# Side chains at the interface of a minibinder and an ABM domain

A tryptophan on one of the target's strands is the landmark of this site, with side chains from three binder helices gathered around it. The target is an ABM domain-containing protein from Myxococcota, and the binder is a helical minibinder of 86 residues.

Target sequence: MANMVIAVYRPREGHEARLLEVVREHVPALRRLGLATARPPVVLRAKDGSLLEIFEWVSAEAVEKAHHHPEVQKLWARFEEVCEWTPLGALEEAKVPFSHFDLVEF

Starting binder: RRRHSREEEREVFEEAVEAGERAYRENGGDMSAFLRAFRAIVESKLPPDQRSKPRLALFMAGMSPAAQDPRRFLELLRRLGERLLR

A model of the two together, with the target as the first chain:
């Protein structure tokens, strides 16, 4: 069963542009591999510069396939170089009732 | 600085998981505390060129629906560490 995920990426200092490049490629690559659905991702920027990527996996099994896929591992290693994964709750926006974000368009 | 053996890397990884789990519990179930403690162990105990695999394991575990359940998150994180550090 398909599921939506919110991934939060806090860019490492000086890597903000590189993070944008990796995020731009992420869902298109997953879609090409049959791992993400055709639903367009939504990418948001928080006040602290973190990016939120909201996208849909085709299934829980697709996540497991991604963990074993060499091309996905390479892509995710690029994320690790340029950002730190953070919990949604760490954002200041998570502390207010009506959070506002900038929309990121590629 | 001398590179760690694979066995030493696995030991550091488990220490990082344990430190993260402790920080999580001590802070009322706070995943940010888990991440800070895990990352602190990796940065203090591994040379820079051996930090990517533990960090990737953490990233991959976070991308899974299993991350919604602390016990399942830890099981997945350990399994990914075992695979990446074999």
């Amino acid at each position: 069963m398909a599921n939506m995920v919110i991934a939060v990426y806090r860019p490492r200092e000086g890597h903000e542009a590189r993070l944008l490049e990796v995020v731009r490629e992420h869902v298109p690559a997953l879609r090409r591999l049959g791992l993400a659905t055709a639903r367009p991702p939504v990418v948001l920027r928080a006040k602290d510069g973190s990016l939120l990527e909201i996208f849909e996996w085709v299934s829980a099994e697709a996540v497991e396939k991604a963990h074993h896929h060499p091309e996905v591992q390479k892509l995710w290693a690029r994320f690790e170089e340029v950002c730190e994964w953070t919990p949604l709750g760490a954002l200041e926006e998570a502390k207010v009732p009506f959070s506002h974000f900038d929309l990121v368009e590629f | 600085r001398r590179r760690h053996s694979r066995e030493e890397e696995r030991e550091v990884f488990e220490e990082a998981v344990e430190a993260g789990e402790r920080a999580y519990r001590e802070n009322g179930g706070d995943m940010s505390a888990f991440l800070r403690a895990f990352r602190a162990i990796v940065e203090s105990k591994l040379p820079p060129d051996q930090r990517s695999k533990p960090r990737l394991a953490l990233f991959m575990a976070g991308m899974s629906p299993a991350a919604q359940d602390p016990r399942r998150f830890l099981e997945l994180l350990r399994r990914l560490g075992e695979r990446l550090l074999r």

Nothing here is measured in a laboratory: every structure and every effect on binding is a computed prediction. Substitutions always refer to the binder. Each variant is built from, and compared with, the baseline, meaning the best design up to that point.

## Helix 3 and the face beside target W85

The first variant is E7R+S52R. Binder E7, in helix 1, has no lasting target contact, while S52, in helix 3, grazes target E80. In this variant, the predicted association is stronger than in the starting design, and both substitutions enter the baseline. R7 stays off the interface, but R52 lies against target E81 and forms a salt bridge with it. A long, positive side chain reaching this acidic rim is the likelier cause, although it is not tested alone.

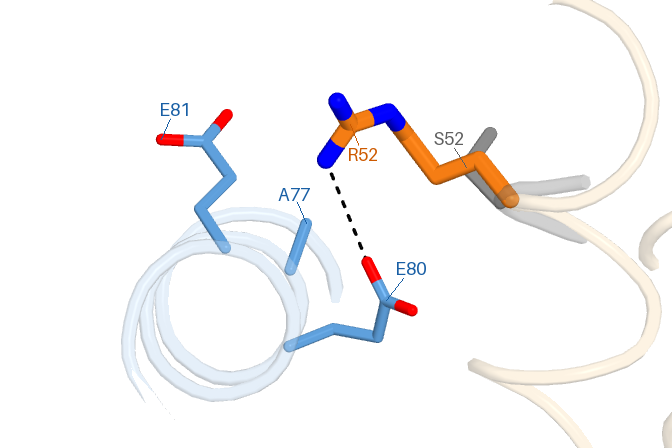
S52R beside target A77, E80 and E81, with the old side chain in gray, the new one in orange and target residues in blue. Dashes in these pictures mark polar contacts in a single prediction; some don't hold up in repeat predictions, and the text doesn't count them.

L58F+F59I alters two neighbors in helix 3. L58 rests on target W85, and F59 sits among target Y9, W76, F79 and W85. Here, predicted binding gets much worse, and the binder cannot be placed reliably. A branched isoleucine may fill the aromatic pocket poorly, or the new ring at 58 may crowd it.

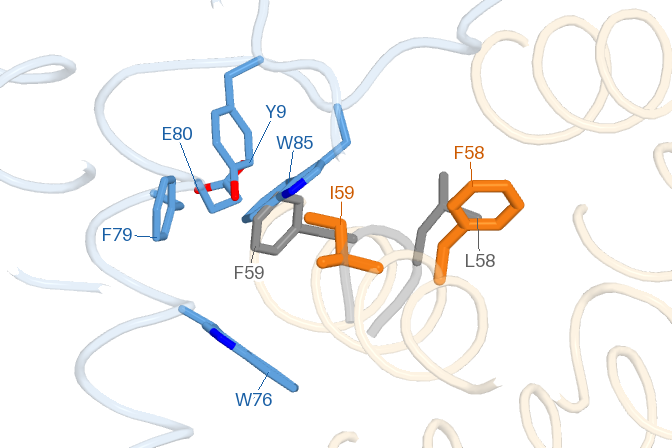
L58F and F59I with target Y9, W76, F79 and W85.

In E9L+M63Q+R79A, binder E9 is away from the target, M63 in helix 3 touches target F55 and W76, and R79 in helix 4 pairs with target E64. For this binder, the modelled association is disfavored relative to the baseline. L9 makes no contact, Q63 keeps only target W76, and A79 gives up the salt bridge. Both the lost charge pair and a polar amide among aromatic rings could contribute.

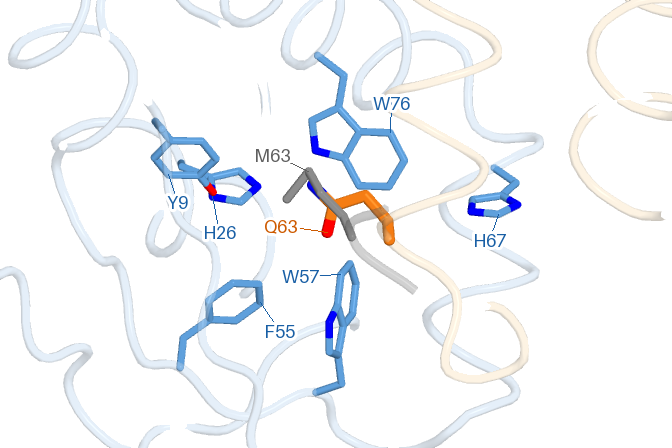
M63Q near target F55, W57 and W76.

R52E+L56I changes the arginine paired with target E81 and a helix 3 leucine lying across target W76 and A77. The predicted effect on binding is strongly unfavorable, and no dependable complex emerges. Glutamate would face the like charges of target E80 and E81, while isoleucine, branched close to the backbone, may fit less well than leucine.

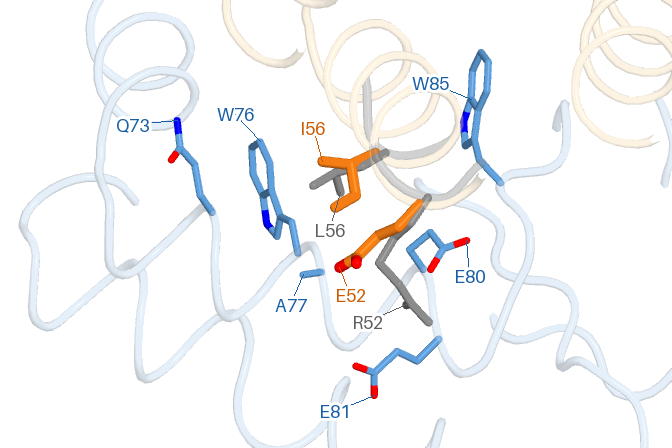
R52E and L56I with target W76, A77, E80 and E81.

E9L+L35A+M63Q combines the remote E9 with L35, which meets target P87 from helix 2, and M63, which meets target F55 and W76. The combination reduces predicted binding. A35 touches target W85 instead of P87, Q63 again loses target F55, and binder R39 loses its hydrogen bond to the backbone of target W85. Thinner hydrophobic coverage at both positions is a plausible explanation.

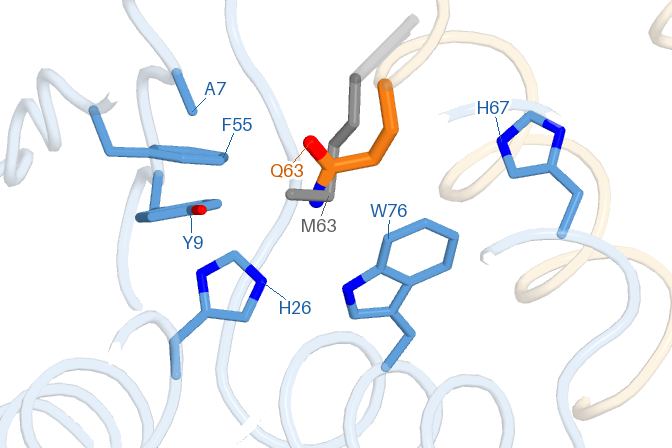
M63Q near target Y9, F55 and W76.

## The histidine flank and the aromatic pocket

L56F+L76G+L80F replaces the leucine on target W76 and A77, along with two helix 4 leucines that lean on target H67. Modelled binding is far worse than that of the baseline, with no trustworthy placement. The larger rings may not fit, and glycine both removes a side chain and tends to destabilize a helix.

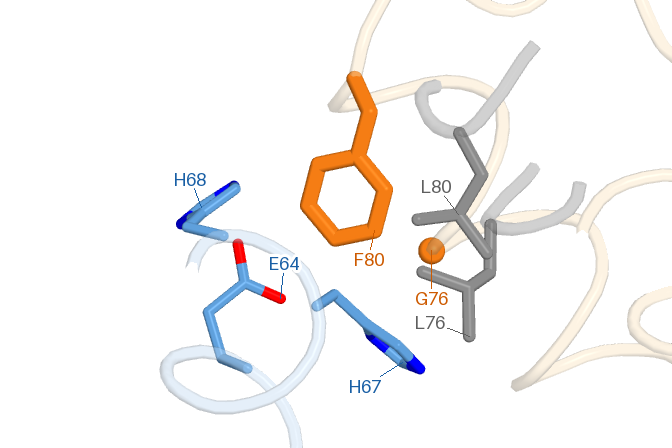
L76G and L80F, overlaid on the baseline's pose, beside target E64, H67 and H68.

R51Q+M63Q joins a helix 3 arginine that has no steady target partner to the methionine on target F55 and W76. In this variant, the computed association is weaker than in the baseline. Q51 remains out of contact, and Q63 retains target W76 without F55. Since only position 63 touches the target, the result suggests that this aromatic recess prefers a nonpolar chain to an amide of similar length.

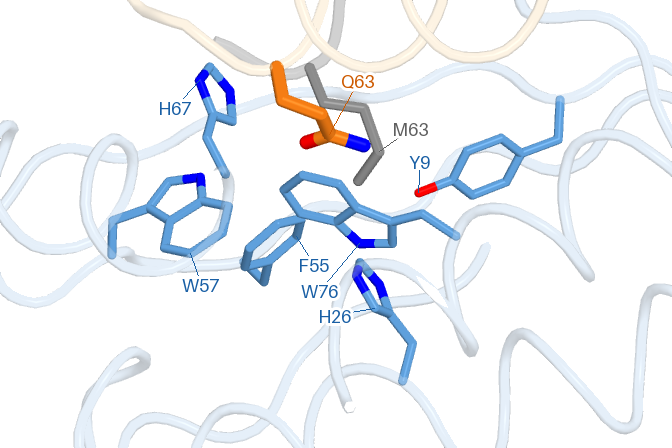
M63Q with target H26, F55, W57 and W76.

In R52M+F59M+L76P, the original residues supply the salt bridge to target E81, the ring in the aromatic pocket and a contact with target H67. Predicted binding gets worse. M52 lies along target A77 and E80 with no charge to offer. M59 reaches target W76, F79 and E80 but loses Y9 and W85, and P76 leaves target H67. Any of these losses could matter, as could proline's disruption of helix 4.

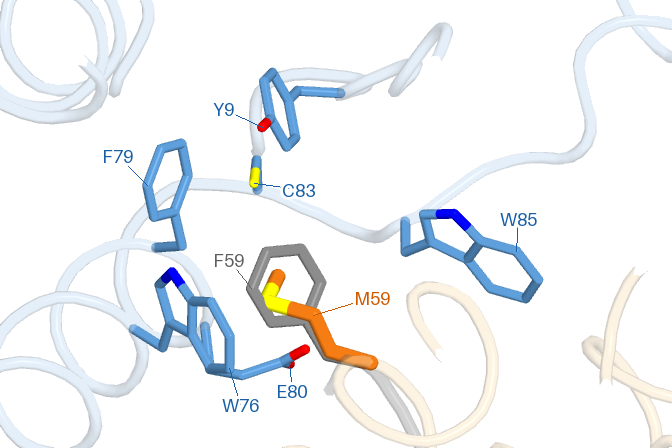
F59M among target Y9, W76, F79, E80 and W85.

M63Q+L80V alters the methionine against target F55 and W76 and a leucine against target H67. The predicted association is less favorable than the baseline's. Q63 once more lacks target F55, and the shorter V80 only brushes target H67, so the cost may come from either site.

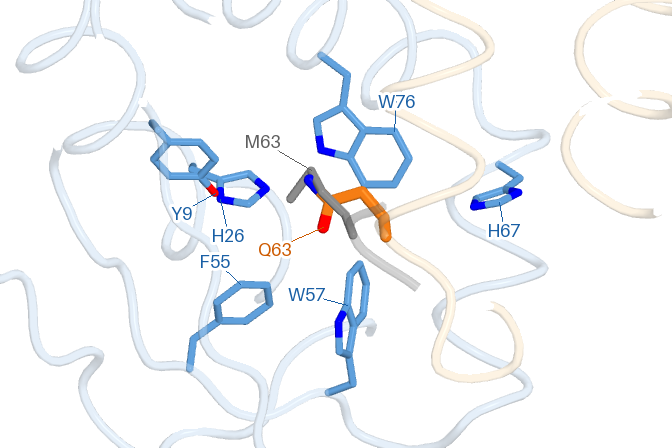
M63Q beside target F55, H67 and W76.

R39Q+F59M+R79K involves the helix 2 hydrogen bond to the backbone of target W85, the pocket phenylalanine and the salt bridge to target E64. Its computed effect on binding is strongly unfavorable, and the binder's position becomes uncertain. F59M gives a milder outcome in the earlier combination, so the changes at 39 and 79 may add to the loss of the ring.

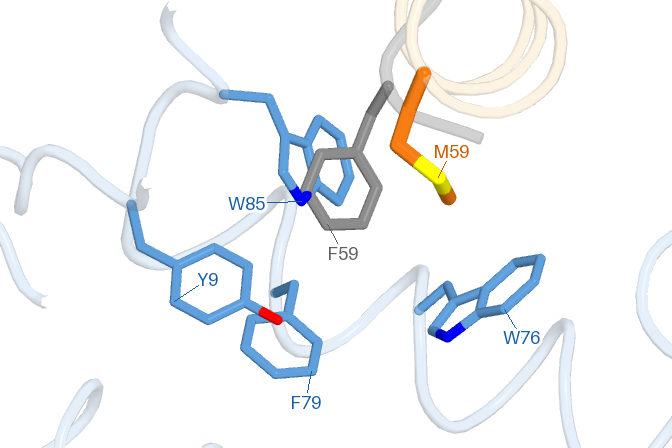
F59M with target Y9, W76, F79 and W85.

In I41V+R71E+L80E, only L80 starts with a steady target contact, at H67; I41 lies in helix 2 and R71 in helix 4. Together the substitutions lower predicted binding. V41 and E71 stay clear of the target, E80 of the binder scarcely reaches target H67, and binder R83 no longer rests on target H68. The histidine flank seems to prefer leucine's nonpolar bulk, though effects on the binder's own fold remain possible.

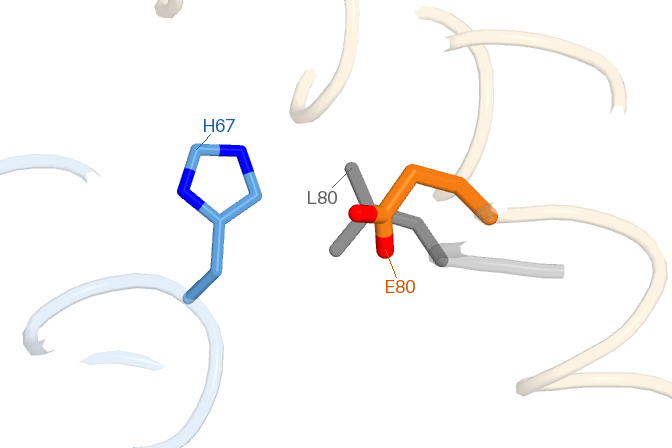
L80E beside target H67.

## The acidic rim and the residues around target W76 and W85

R55F+L58A+L76V changes three contacting residues. R55, in helix 3, pairs with target E80 and touches W85, despite the nearby positive charge of target R12; L58 meets target W85, and L76 meets target H67. Modelled binding is worse than that of the baseline. F55 of the binder touches target E80 without a salt bridge, A58 still reaches target W85, and V76 hardly meets target H67. Relief from charge repulsion apparently does not offset the lost pairing and smaller side chains.

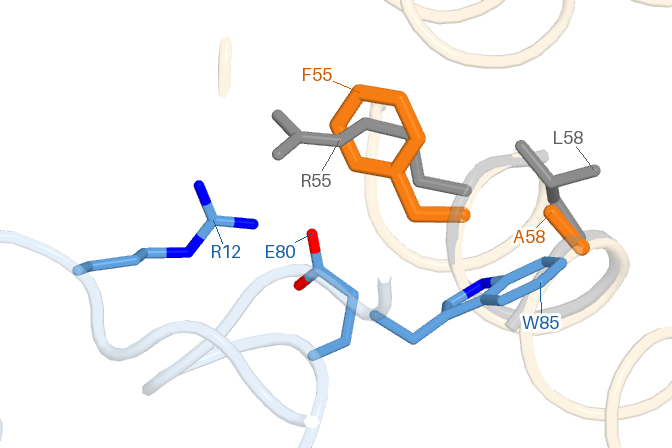
R55F and L58A with target R12, E80 and W85.

R55M+R83H replaces the arginine paired with target E80 and the helix 4 arginine resting on target H68. In this variant, the predicted association is far weaker than in the baseline, and no reliable arrangement is found. Methionine cannot form the salt bridge and histidine has less reach than arginine, but their shares of the loss cannot be separated.

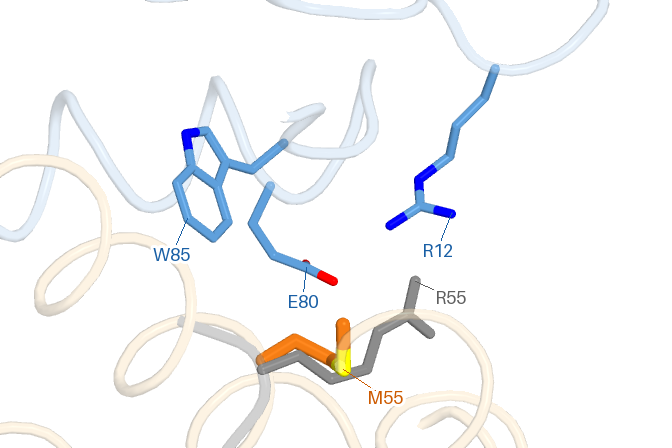
R55M near target R12, E80 and W85.

In L58M+M60Q, L58 starts against target W85, while M60, also in helix 3, touches target H67 and W76 and shares a backbone hydrogen bond with H67. Computed binding gets worse. M58 keeps target W85, and Q60 keeps the hydrogen bond and target W76 but no longer nestles against H67. That lost nonpolar contact is a possible cause.

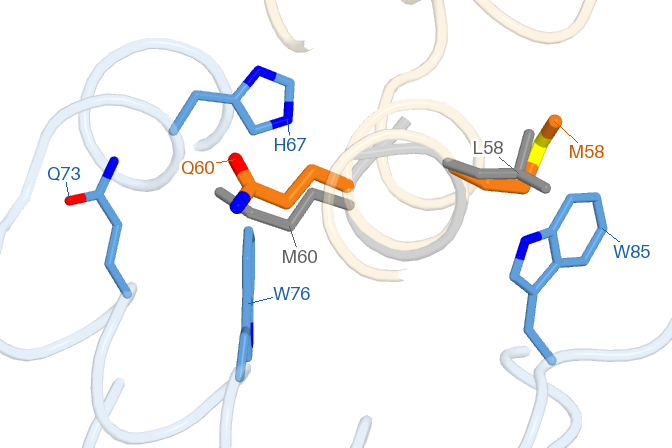
L58M and M60Q with target H67, W76 and W85.

F59M+L76I+L80I exchanges the pocket ring and both leucines on target H67 for other hydrophobic residues. The modelled association is disfavored relative to the baseline. M59 holds only target F79, losing Y9, W76 and W85, and both isoleucines merely skim target H67. Shape therefore appears to matter as well as hydrophobicity.

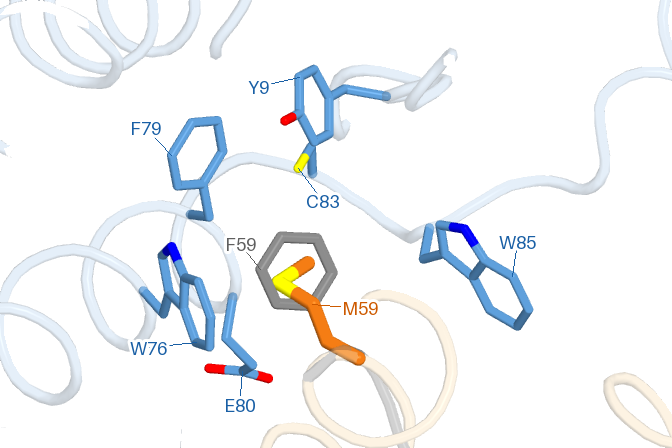
F59M in the pocket of target Y9, W76, F79 and W85.

R6K+M63Q+L76A covers a helix 1 arginine outside the interface, the methionine on target F55 and W76, and a leucine on target H67. The predicted effect on binding is unfavorable. K6 makes no contact, Q63 loses target F55, A76 falls short of target H67, and binder R79 parts from target E64. Reduced nonpolar contact is again a reasonable inference.

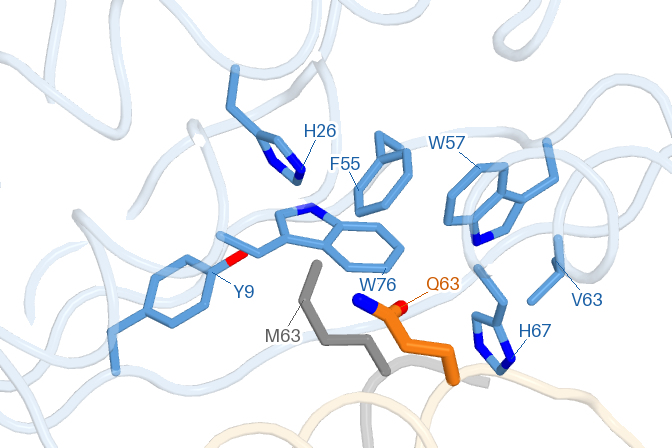
M63Q with target F55, V63, H67 and W76.

R52Y+L56V+F59L alters the helix 3 residues facing target E81, target W76 and A77, and the aromatic pocket, respectively. These substitutions sharply reduce predicted binding, leaving no credible bound position. Removing a positive charge while shrinking two central side chains may leave too little to anchor the helix.

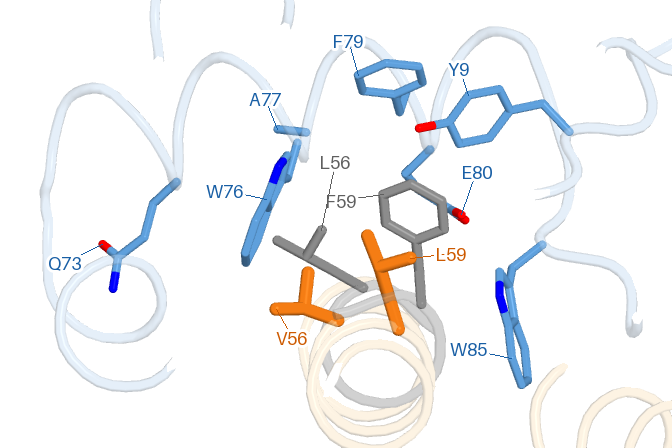
L56V and F59L among target Y9, W76, A77, F79 and W85.

L35F+R39F+R52K changes the leucine on target P87, the arginine bonded to the backbone of target W85, and the arginine paired with target E81. Predicted binding is far better than that of the baseline, and all three substitutions are kept. F35 spreads across target W85, T86 and P87, whereas F39 only grazes target W85. K52 preserves the salt bridge and also lies along target A77 and E80. Elsewhere, binder S32 gains a hydrogen bond to the backbone of target A90 and L56 reaches target W85, while F59 loses target F79. Broader coverage around target W85 may explain the gain, but no substitution is isolated.

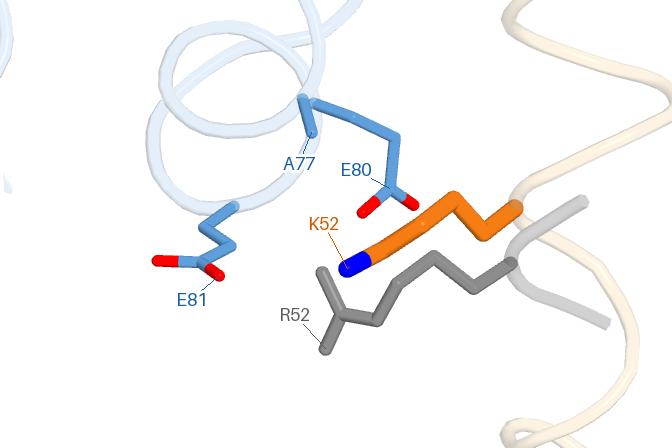
R52K beside target A77, E80 and E81.

## The assembled interface

This last variant is the best overall. It differs from the start by E7R+L35F+R39F+S52K, and it is predicted to bind far better, with a confidently modelled interface.

Final binder: RRRHSRREEREVFEEAVEAGERAYRENGGDMSAFFRAFFAIVESKLPPDQRKKPRLALFMAGMSPAAQDPRRFLELLRRLGERLLR

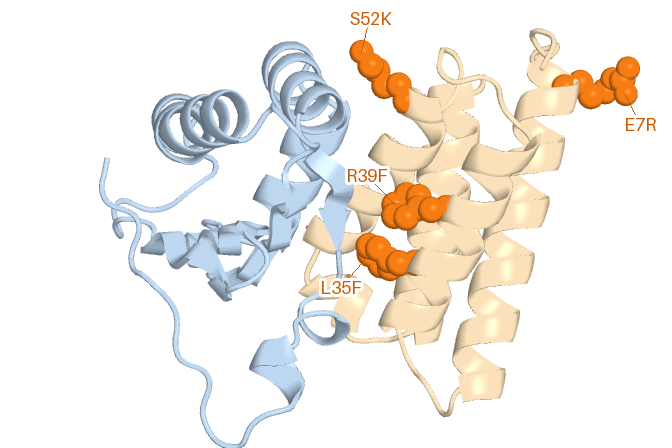
The whole final complex, with the target in pale blue, the binder in pale orange and side chains that differ from the start as orange spheres.

## What this target wants from a binder

Because every variant combines substitutions, these preferences are inferences. The predictions favor a nonpolar center on binder helix 3: leucine at 56 against target W76, A77 and W85, phenylalanine at 59 among target Y9, W76 and W85, and methionines at 60 and 63. The first methionine covers target H67 and W76, and the second ends up against target V5, F55 and W57.

At the edges, they favor lysine or arginine at binder 52 for target E81, and arginines at 55 and 79 for target E80 and E64. Binder leucines 76 and 80 suit target H67, with R83 reaching target H68. On helix 2, the favored design has phenylalanine at 35 across target W85 to P87, accompanied by phenylalanine at 39.

The predictions argue against glutamine at binder 60 or 63, a non-aromatic residue at 59, loss of positive charge at 52 or 55, and replacement of the leucines at 56, 58, 76 and 80, even by the other hydrophobic residues tried.